# Designing a minibinder against an HPt domain

An exposed histidine is the signature of HPt domains, which use it to relay phosphoryl groups. The target here, an HPt domain-containing protein from Pseudomonadota, presents a histidine within a largely helical binding site.

Target sequence: MANSKHKQLDAINLSHGARVLGDEKTAKDLLAMFIQKLPIYQDEIHGHVAKQRFLELKEAIHGLKGATCYTSTPLLHAKVGEIDAFLSSNQFAIAPRETEKQQLVKLIAAMDHHIDDLQAHYEILIKS

Starting 81-residue minibinder: PLSEEEKEEIRRLIEIVEEYLRRIEREGPSEDFERLRRALLYILENIEEALDNESPDLYEEVDPIDDFLELIEELIDRIEQ

Computed backbone of the complex, before any changes:
């Protein structure tokens, strides 16, 4: 199956998170805290993209990658990792051209969609 | 192999996790702290493995975890209340 980006990784995977962290309650608590911080990360990232502050953007994306290491959000972690790698590529780091800047905007838009999806999954999770 | 700077960064991360473990032990017995202690010991093992093996791949996985450790500190704060 040649899968789209969404079907191979879950937005939330608490079974994996609990196995890694040794406890489901700890995994849920860290996920909840991370969800509350997402708008802060998004505002920072969007601001850096809009002002073309690419060094600061790289730092913010790197921080978000680290924050998602153990938050039971494998899809977002993978997507942020793609952006981190893209920002660190030689072509972007030396002198991003308009095509690289347009690709960055697409990557950030995809990240935003995955964040929306994560928040929707989280809303369902806390109602059950 | 890892550079001396990379190894120093991993040692700093080890010290942070060890400090959180000491802080939890000072609080006395608690189910919430016992659960968190197990998670921290697992994370510590992963960080130590990156240093012991001097693995660039493992380093890439543990290097960015500062922000996650901040979430852990906030969780410790919540349990202490």
């Amino acid at each position: 199956m040649a899968n789209s980006k969404h079907k191979q990784l879950d937005a939330i995977n608490l079974s994996h998170g609990a196995r890694v962290l040794g406890d489901e309650k700890t995994a849920k608590d860290l996920l909840a805290m991370f969800i509350q911080k997402l708008p802060i990360y998004q505002d920072e990232i969007h601001g850096h993209v809009a002002k073309q502050r690419f060094l600061e953007l790289k730092e913010a994306i790197h921080g978000l990658k680290g924050a998602t290491c153990y938050t039971s959000t494998p899809l977002l972690h993978a997507k942020v990792g793609e952006i981190d790698a893209f920002l660190s590529s030689n072509q972007f780091a030396i002198a991003p051209r308009e095509t690289e800047k347009q690709q960055l905007v697409k990557l950030i838009a995809a990240m935003d969609h995955h964040i929306d999806d994560l928040q929707a999954h989280y809303e369902i999770l806390i109602k059950s | 192999p890892l550079s001396e700077e990379e190894k120093e960064e991993i040692r700093r991360l080890i010290e942070i996790v060890e400090e959180y473990l000491r802080r939890i032990e000072r609080e006395g017995p608690s189910e919430d702290f016992e659960r968190l202690r197990r998670a921290l010991l697992y994370i510590l093992e992963n960080i130590e493995e990156a240093l012991d093996n001097e693995s660039p791949d493992l380093y890439e996985e543990v290097d960015p975890i500062d922000d996650f450790l901040e979430l852990i500190e906030e969780l410790i704060d919540r349990i202490e209340q």

All structures and binding effects are computed, not measured. Each step edits the parent sequence, meaning the best design so far, and edits are discarded unless stated otherwise.

## Step 1: p.Ile65Val + p.Leu71Val + p.Leu75Met

Binder loop residue Ile65 touches target Cys69. On helix 4, Leu71 meets target Met33, Phe34 and Lys37, and Leu75 meets target Asp29, Leu30 and Met33. What happens to predicted binding is that it drops sharply. No reliable pose emerges, but the shorter valines may leave hydrophobic surface uncovered.

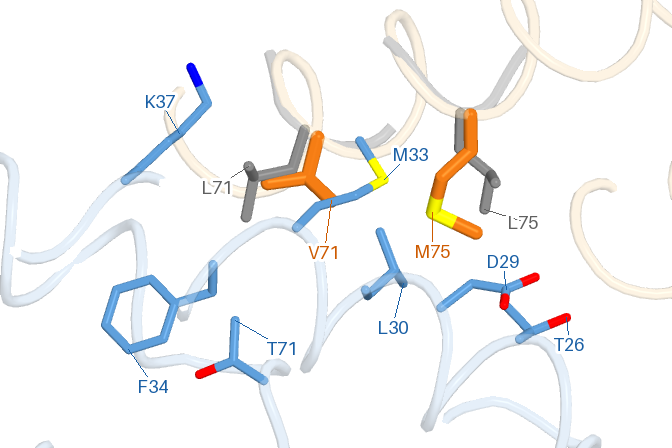
Edits p.Leu71Val + p.Leu75Met overlaid on the parent pose near target Leu30, Met33 and Phe34, with old side chains gray, new ones orange and target residues blue. Only one of the repeated predictions is pictured each time, with dashes for its possible hydrogen bonds; some don't hold up in repeat predictions, and the text doesn't count them.

## Step 2: p.Phe68Trp + p.Leu71Tyr + p.Glu74Asp

On binder helix 4, Phe68 nestles among target Leu30, Ala67, Tyr70 and Thr71. Binder Leu71 touches target Phe34, and Glu74 pairs with target Lys37. Carrying these edits, the design is predicted to bind far more weakly. Its placement is uncertain; the larger rings may crowd the site.

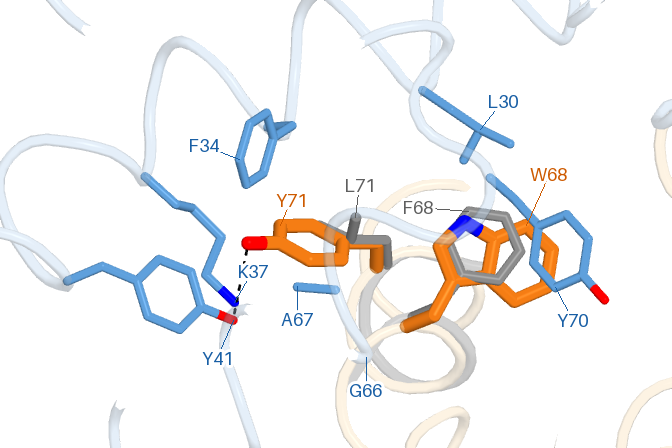
Edits p.Phe68Trp + p.Leu71Tyr beside target Leu30, Phe34 and Tyr70.

## Step 3: p.Arg35Tyr + p.Glu61Phe

Binder Arg35, on helix 2, forms a salt bridge with target Asp23, while Glu61, on helix 3, grazes target Cys69. Under these edits, modelled affinity falls steeply. The new contacts are unresolved, though tyrosine cannot replace arginine's charge.

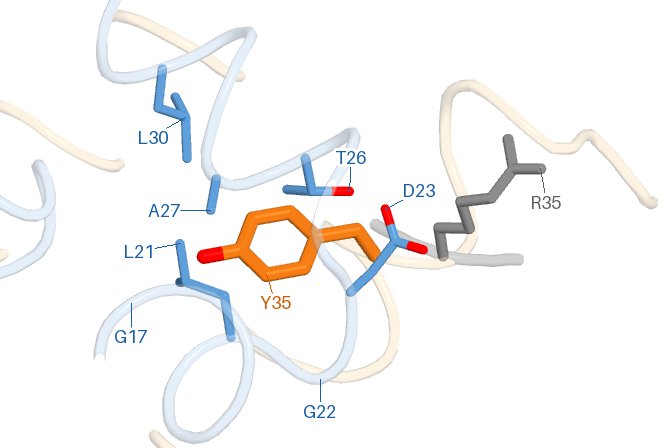
Edit p.Arg35Tyr overlaid on the parent pose near target Asp23 and Thr26.

## Step 4: p.Ala39Pro + p.Glu74His

Binder Ala39 rests against target Leu21, and Glu74 contacts target Met33 and Lys37. The prediction for this variant: it binds worse. No dependable pose results. Proline may distort helix 2, and histidine probably forfeits the salt bridge.

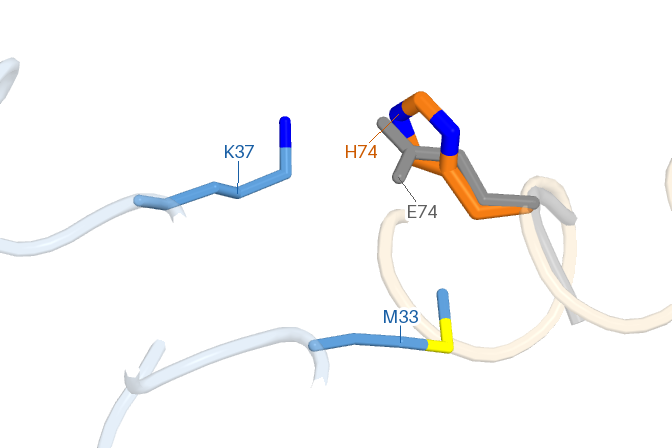
Edit p.Glu74His overlaid on the parent pose near target Met33 and Lys37.

## Step 5: p.Phe68Ser + p.Leu75Tyr

Binder Phe68 and Leu75 both lean on target Leu30. With these edits, predicted binding goes down. The geometry is unsettled, but little serine probably leaves the phenyl ring's space empty.

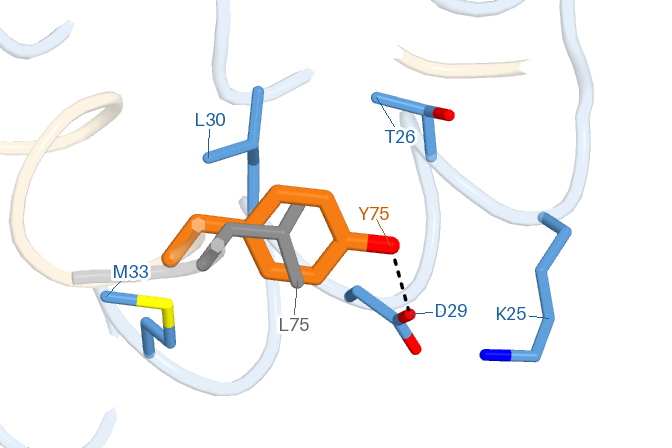
Edit p.Leu75Tyr beside target Asp29, Leu30 and Met33.

## Step 6: p.Asp32Tyr + p.Arg35Lys + p.Phe68Trp

Binder Asp32 and Arg35 pair with target Lys25 and Asp23 respectively, while Phe68 touches target Leu30 and Tyr70. Carrying these edits, the design is expected to be a weaker binder. Without a trustworthy pose, a lost charge pair and an oversized ring both remain plausible causes.

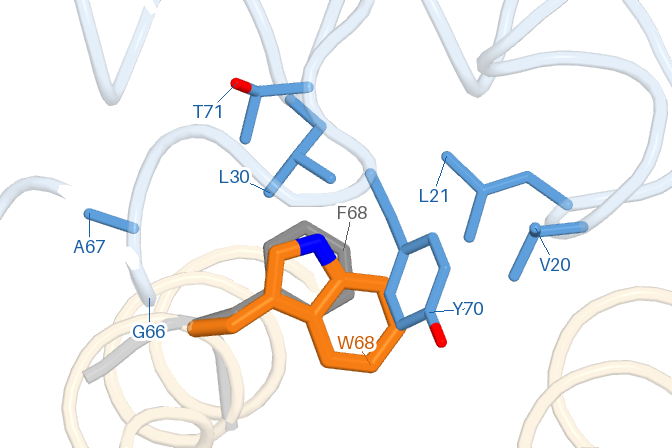
Edit p.Phe68Trp among target Leu30, Ala67 and Tyr70.

## Step 7: p.Tyr42Arg + p.Asp67Pro + p.Leu75Lys

Binder Tyr42, on helix 2, touches target Val20. On helix 4, Asp67 hydrogen-bonds to target Tyr41, and Leu75 lies against target Asp29, Leu30 and Met33. Under these edits, computed affinity rises greatly, and all three enter the parent sequence.

Binder Arg42 hydrogen-bonds to the backbone of target Arg19 and lies along target Leu21 and Gly22. Binder Pro67 covers target Gly63, while binder Lys75 and the unedited Arg38 gain salt bridges to target Asp29 and Asp23 respectively. Lysine plausibly suits this spot because its tip meets an acid while its stem still touches target Met33, but no edit can be credited alone.

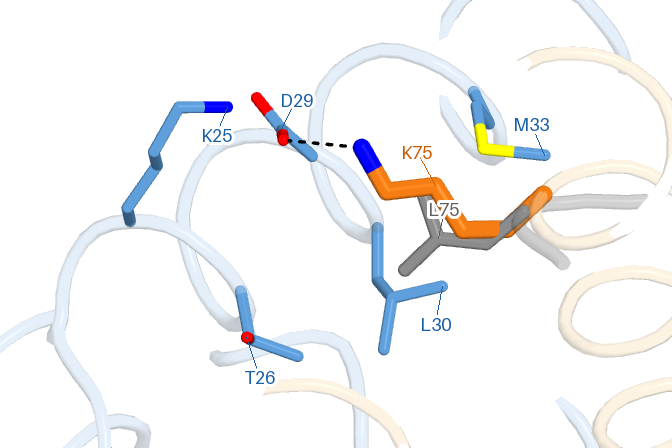
Edit p.Leu75Lys beside target Lys25, Asp29 and Met33.

## Step 8: p.Arg35Lys + p.Glu61Ala + p.Asp63Phe

Binder Arg35 pairs with target Asp23, Glu61 skims target Cys69, and loop residue Asp63 hydrogen-bonds to the target's histidine, His62. The modelled result: this variant binds worse. Binder Lys35 keeps the salt bridge and Ala61 the glancing contact, but Phe63 finds no lasting partner, so losing the histidine bond is the likeliest cost.

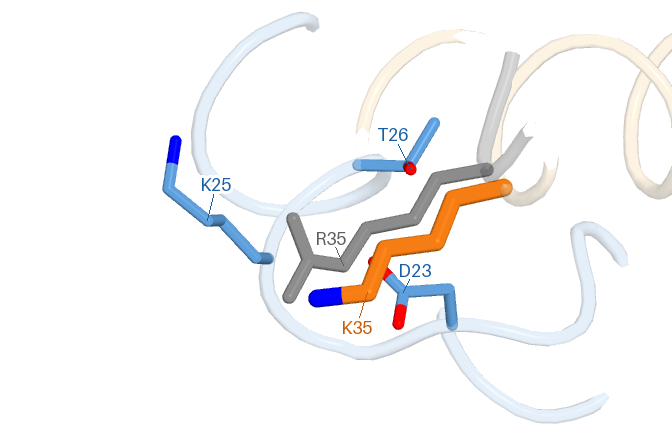
Edit p.Arg35Lys beside target Asp23 and Lys25.

## Step 9: p.Ile65Ala + p.Ile72Leu

Binder Ile65 touches target Cys69, and Ile72, on helix 4, touches target Leu30. What happens to predicted binding is that it goes up, so both edits are carried forward.

Binder Leu72 keeps the same partner, while Ala65 now meets target Gly63. Binder Pro64 leaves target His62 and Gly66 for target Tyr70 and a backbone hydrogen bond with target Ala67. The backbone of binder Val62 replaces binder Asn46 in bonding to target Tyr70. The smaller alanine may let the loop settle differently, although it is not tested alone.

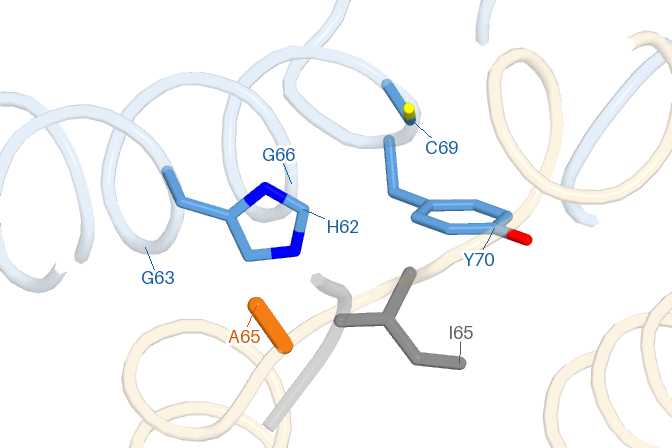
Edit p.Ile65Ala near target Gly63 and Cys69.

## Step 10: p.Arg35Lys + p.Arg38Gln + p.Arg42Ser

Binder Arg35 and Arg38 pair with target Asp23, and Arg42 bonds to the backbone of target Arg19. Carrying these edits, the binder is predicted to be much weaker. Its Lys35 touches target Asp23 without a salt bridge, Gln38 hardly reaches the target, and Ser42 bonds to the backbone of target Val20. Arginine's reach and charge appear valuable here.

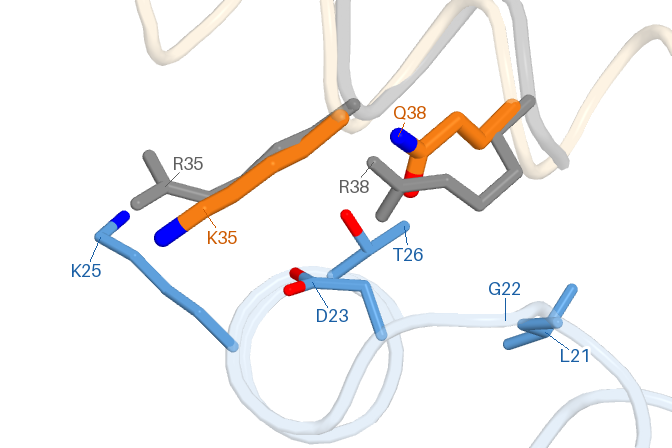
Edits p.Arg35Lys + p.Arg38Gln near target Gly22 and Asp23.

## Step 11: p.Arg42Tyr + p.Pro67Tyr + p.Arg78Asn

Binder Arg42 contacts target Arg19 and Gly22, Pro67 covers target Tyr41 and Gly63, and Arg78, on helix 4, touches target Met33. Under these edits, modelled affinity goes down. Binder Tyr67 adds a hydrogen bond to target Glu44, but Tyr42 merely touches target Val20, Asn78 keeps little contact, and Pro64 loses its backbone bond. The losses seem to outweigh the gain.

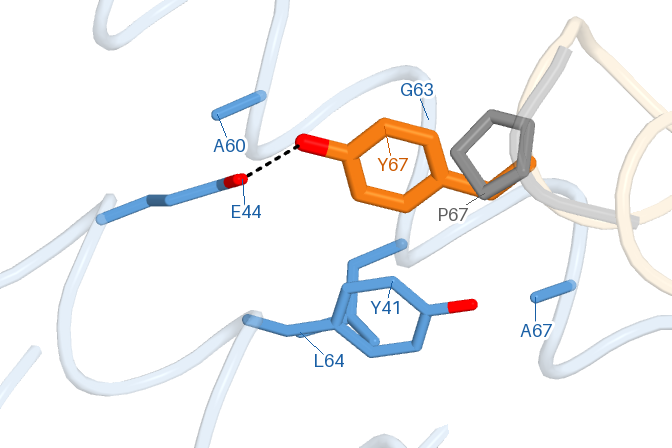
Edit p.Pro67Tyr beside target Tyr41, Glu44 and Gly63.

## Step 12: p.Arg35Phe + p.Glu61Asp

Binder Arg35 bridges to target Asp23, while Glu61 brushes target Cys69. The prediction here: the variant binds far worse. No pose is convincing. As in step 3, an uncharged ring facing the target's acid is the likelier cause, though binder position 61 changes both times.

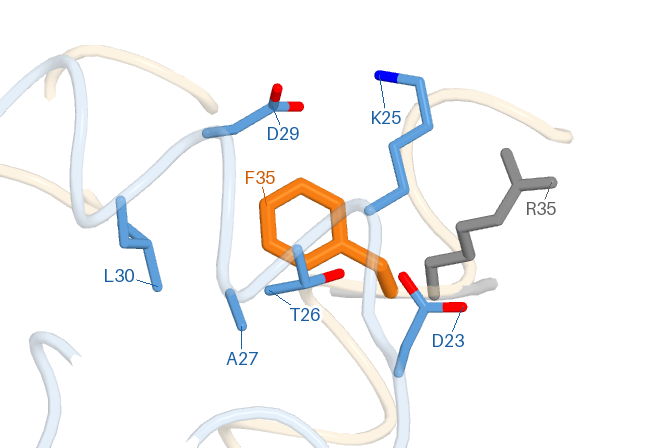
Edit p.Arg35Phe overlaid on the parent pose near target Asp23 and Lys25.

## Step 13: p.Glu61Ala + p.Ala65Asp + p.Pro67Ile

Binder Glu61 grazes target Cys69, while binder Ala65 and Pro67 sit against target Gly63. With these edits, computed binding falls sharply. The arrangement is uncertain, but a close approach to glycine may leave little room for charge or branching.

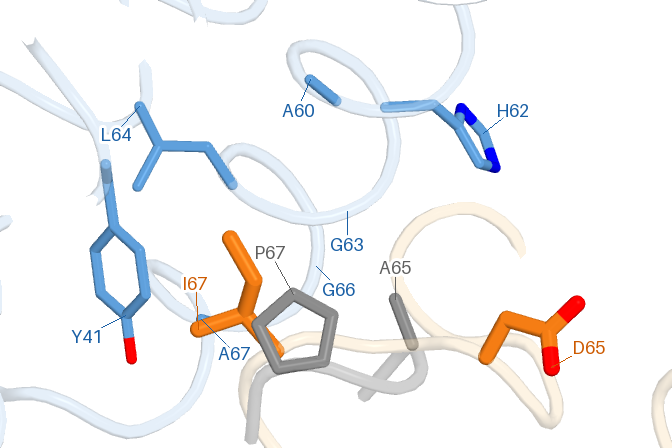
Edits p.Ala65Asp + p.Pro67Ile near target Tyr41, His62 and Gly63.

## Step 14: p.Phe68Tyr + p.Leu71Phe

Binder Phe68 and Leu71 together cover the hydrophobic patch around target Leu30, Met33 and Phe34. Carrying these edits, the design is expected to bind much more weakly. No clear pose forms; as in step 2, enlarging both residues may overfill the patch.

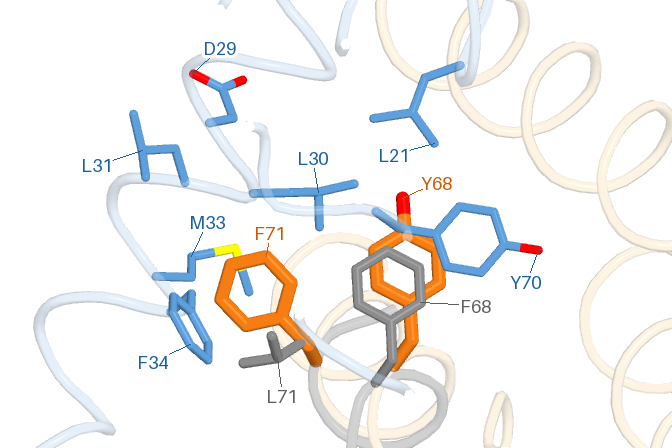
Edits p.Phe68Tyr + p.Leu71Phe overlaid on the parent pose near target Leu30, Phe34 and Tyr70.

## Step 15: p.Arg38Lys + p.Pro64Asp + p.Leu71Ile

Binder Arg38 engages target Gly22 and Asp23, Pro64 meets target Ala67 and Tyr70, and Leu71 touches target Met33, Phe34 and Lys37. Under these edits, predicted affinity drops steeply. Binder Ile71 keeps those partners, but Lys38 lacks arginine's polar bonds and Asp64 shifts to target His62. Binder Val62 and Ala65 also lose contacts, suggesting an unseated loop.

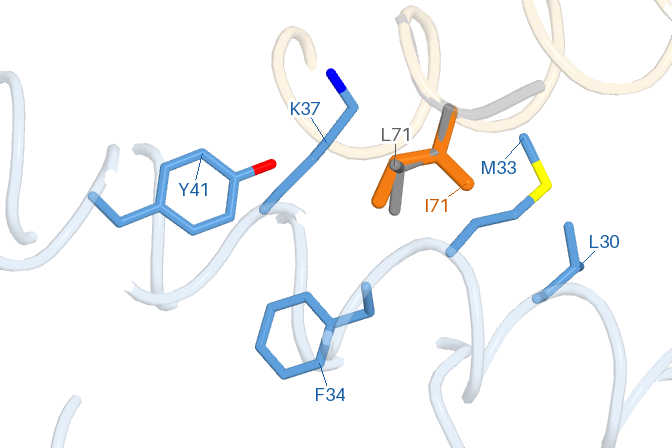
Edit p.Leu71Ile beside target Met33, Phe34 and Lys37.

## Step 16: p.Glu34Arg + p.Glu45Ala + p.Leu71Ile

Binder Glu34 and Glu45, on helix 2, have no persistent target partners, while Leu71 meets target Met33, Phe34 and Lys37. The computed result: this variant binds better, and it becomes the parent sequence. Binder Ile71 touches the same residues, and Arg34 and Ala45 stay off the interface, so contacts do not explain the gain. The result suggests that step 15 suffers mainly from its other edits.

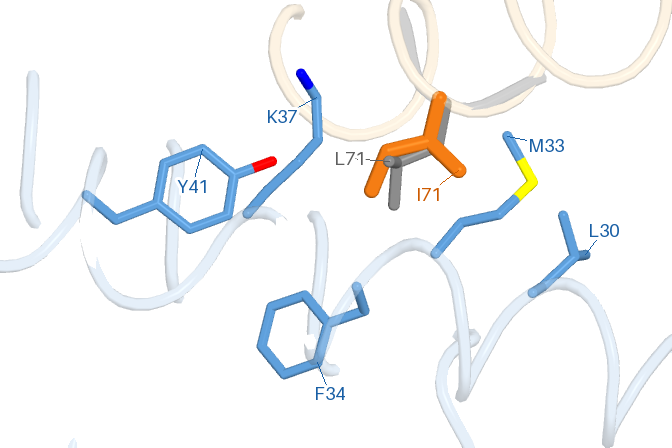
Edit p.Leu71Ile among target Leu30, Met33, Phe34 and Lys37.

## Step 17: p.Glu9Ile + p.Arg42Asn + p.Arg78Lys

Binder Glu9, on helix 1, has no regular target contact, Arg42 spans target Arg19, Leu21 and Gly22, and Arg78 touches target Met33. With these edits, predicted binding goes down. Binder Ile9 stays uninvolved, Asn42 bonds instead to the backbone of target Val20, and Lys78 disengages. Losing either arginine could be responsible.

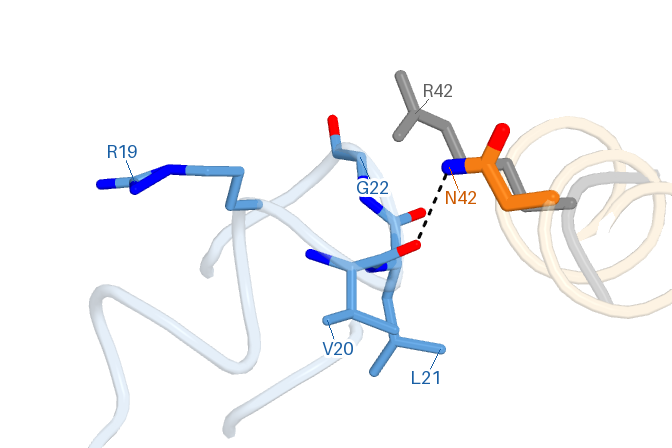
Edit p.Arg42Asn near target Arg19, Val20 and Leu21.

## What this target wants

The best design comes from step 16, retains the edits of steps 7 and 9, and is predicted to bind far better than the start, with a confidently modelled interface.

Final sequence: PLSEEEKEEIRRLIEIVEEYLRRIEREGPSEDFRRLRRALLRILANIEEALDNESPDLYEEVDPADPFLEILEEKIDRIEQ

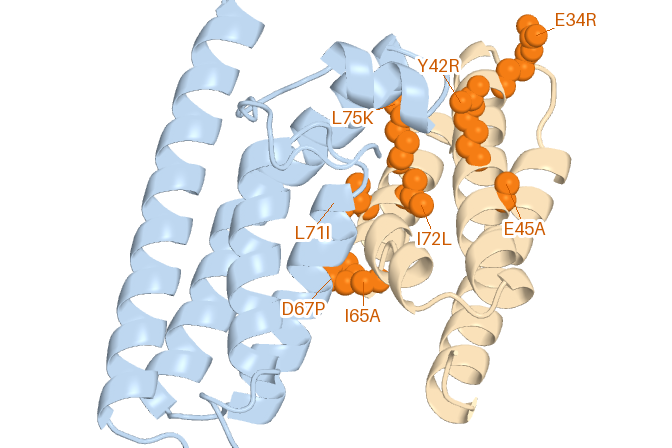
The final complex, with the target pale blue, the binder pale orange and side chains that differ from the start as orange spheres.

Because edits always come in groups, preferences at single positions are inferences. The predictions favor a snug hydrophobic core, with binder Phe68, Ile71 and Leu72 covering the patch formed by target Leu30, Met33, Phe34 and Tyr70. Around it they favor complementary charges: binder Asp32, Arg35, Glu74 and Lys75 facing target Lys25, Asp23, Lys37 and Asp29 respectively. Long arginines at binder positions 38 and 42 reach the target's backbone.

Near target His62, the predictions favor binder Asp63 as a hydrogen-bond partner, with compact Pro64, Ala65 and Pro67 alongside. They disfavor larger rings at binder positions 68 and 71, a tiny residue at 68, aromatics at 35 or 63, shortened side chains at 38 and 42, acids at 64 or 65, and proline within helix 2.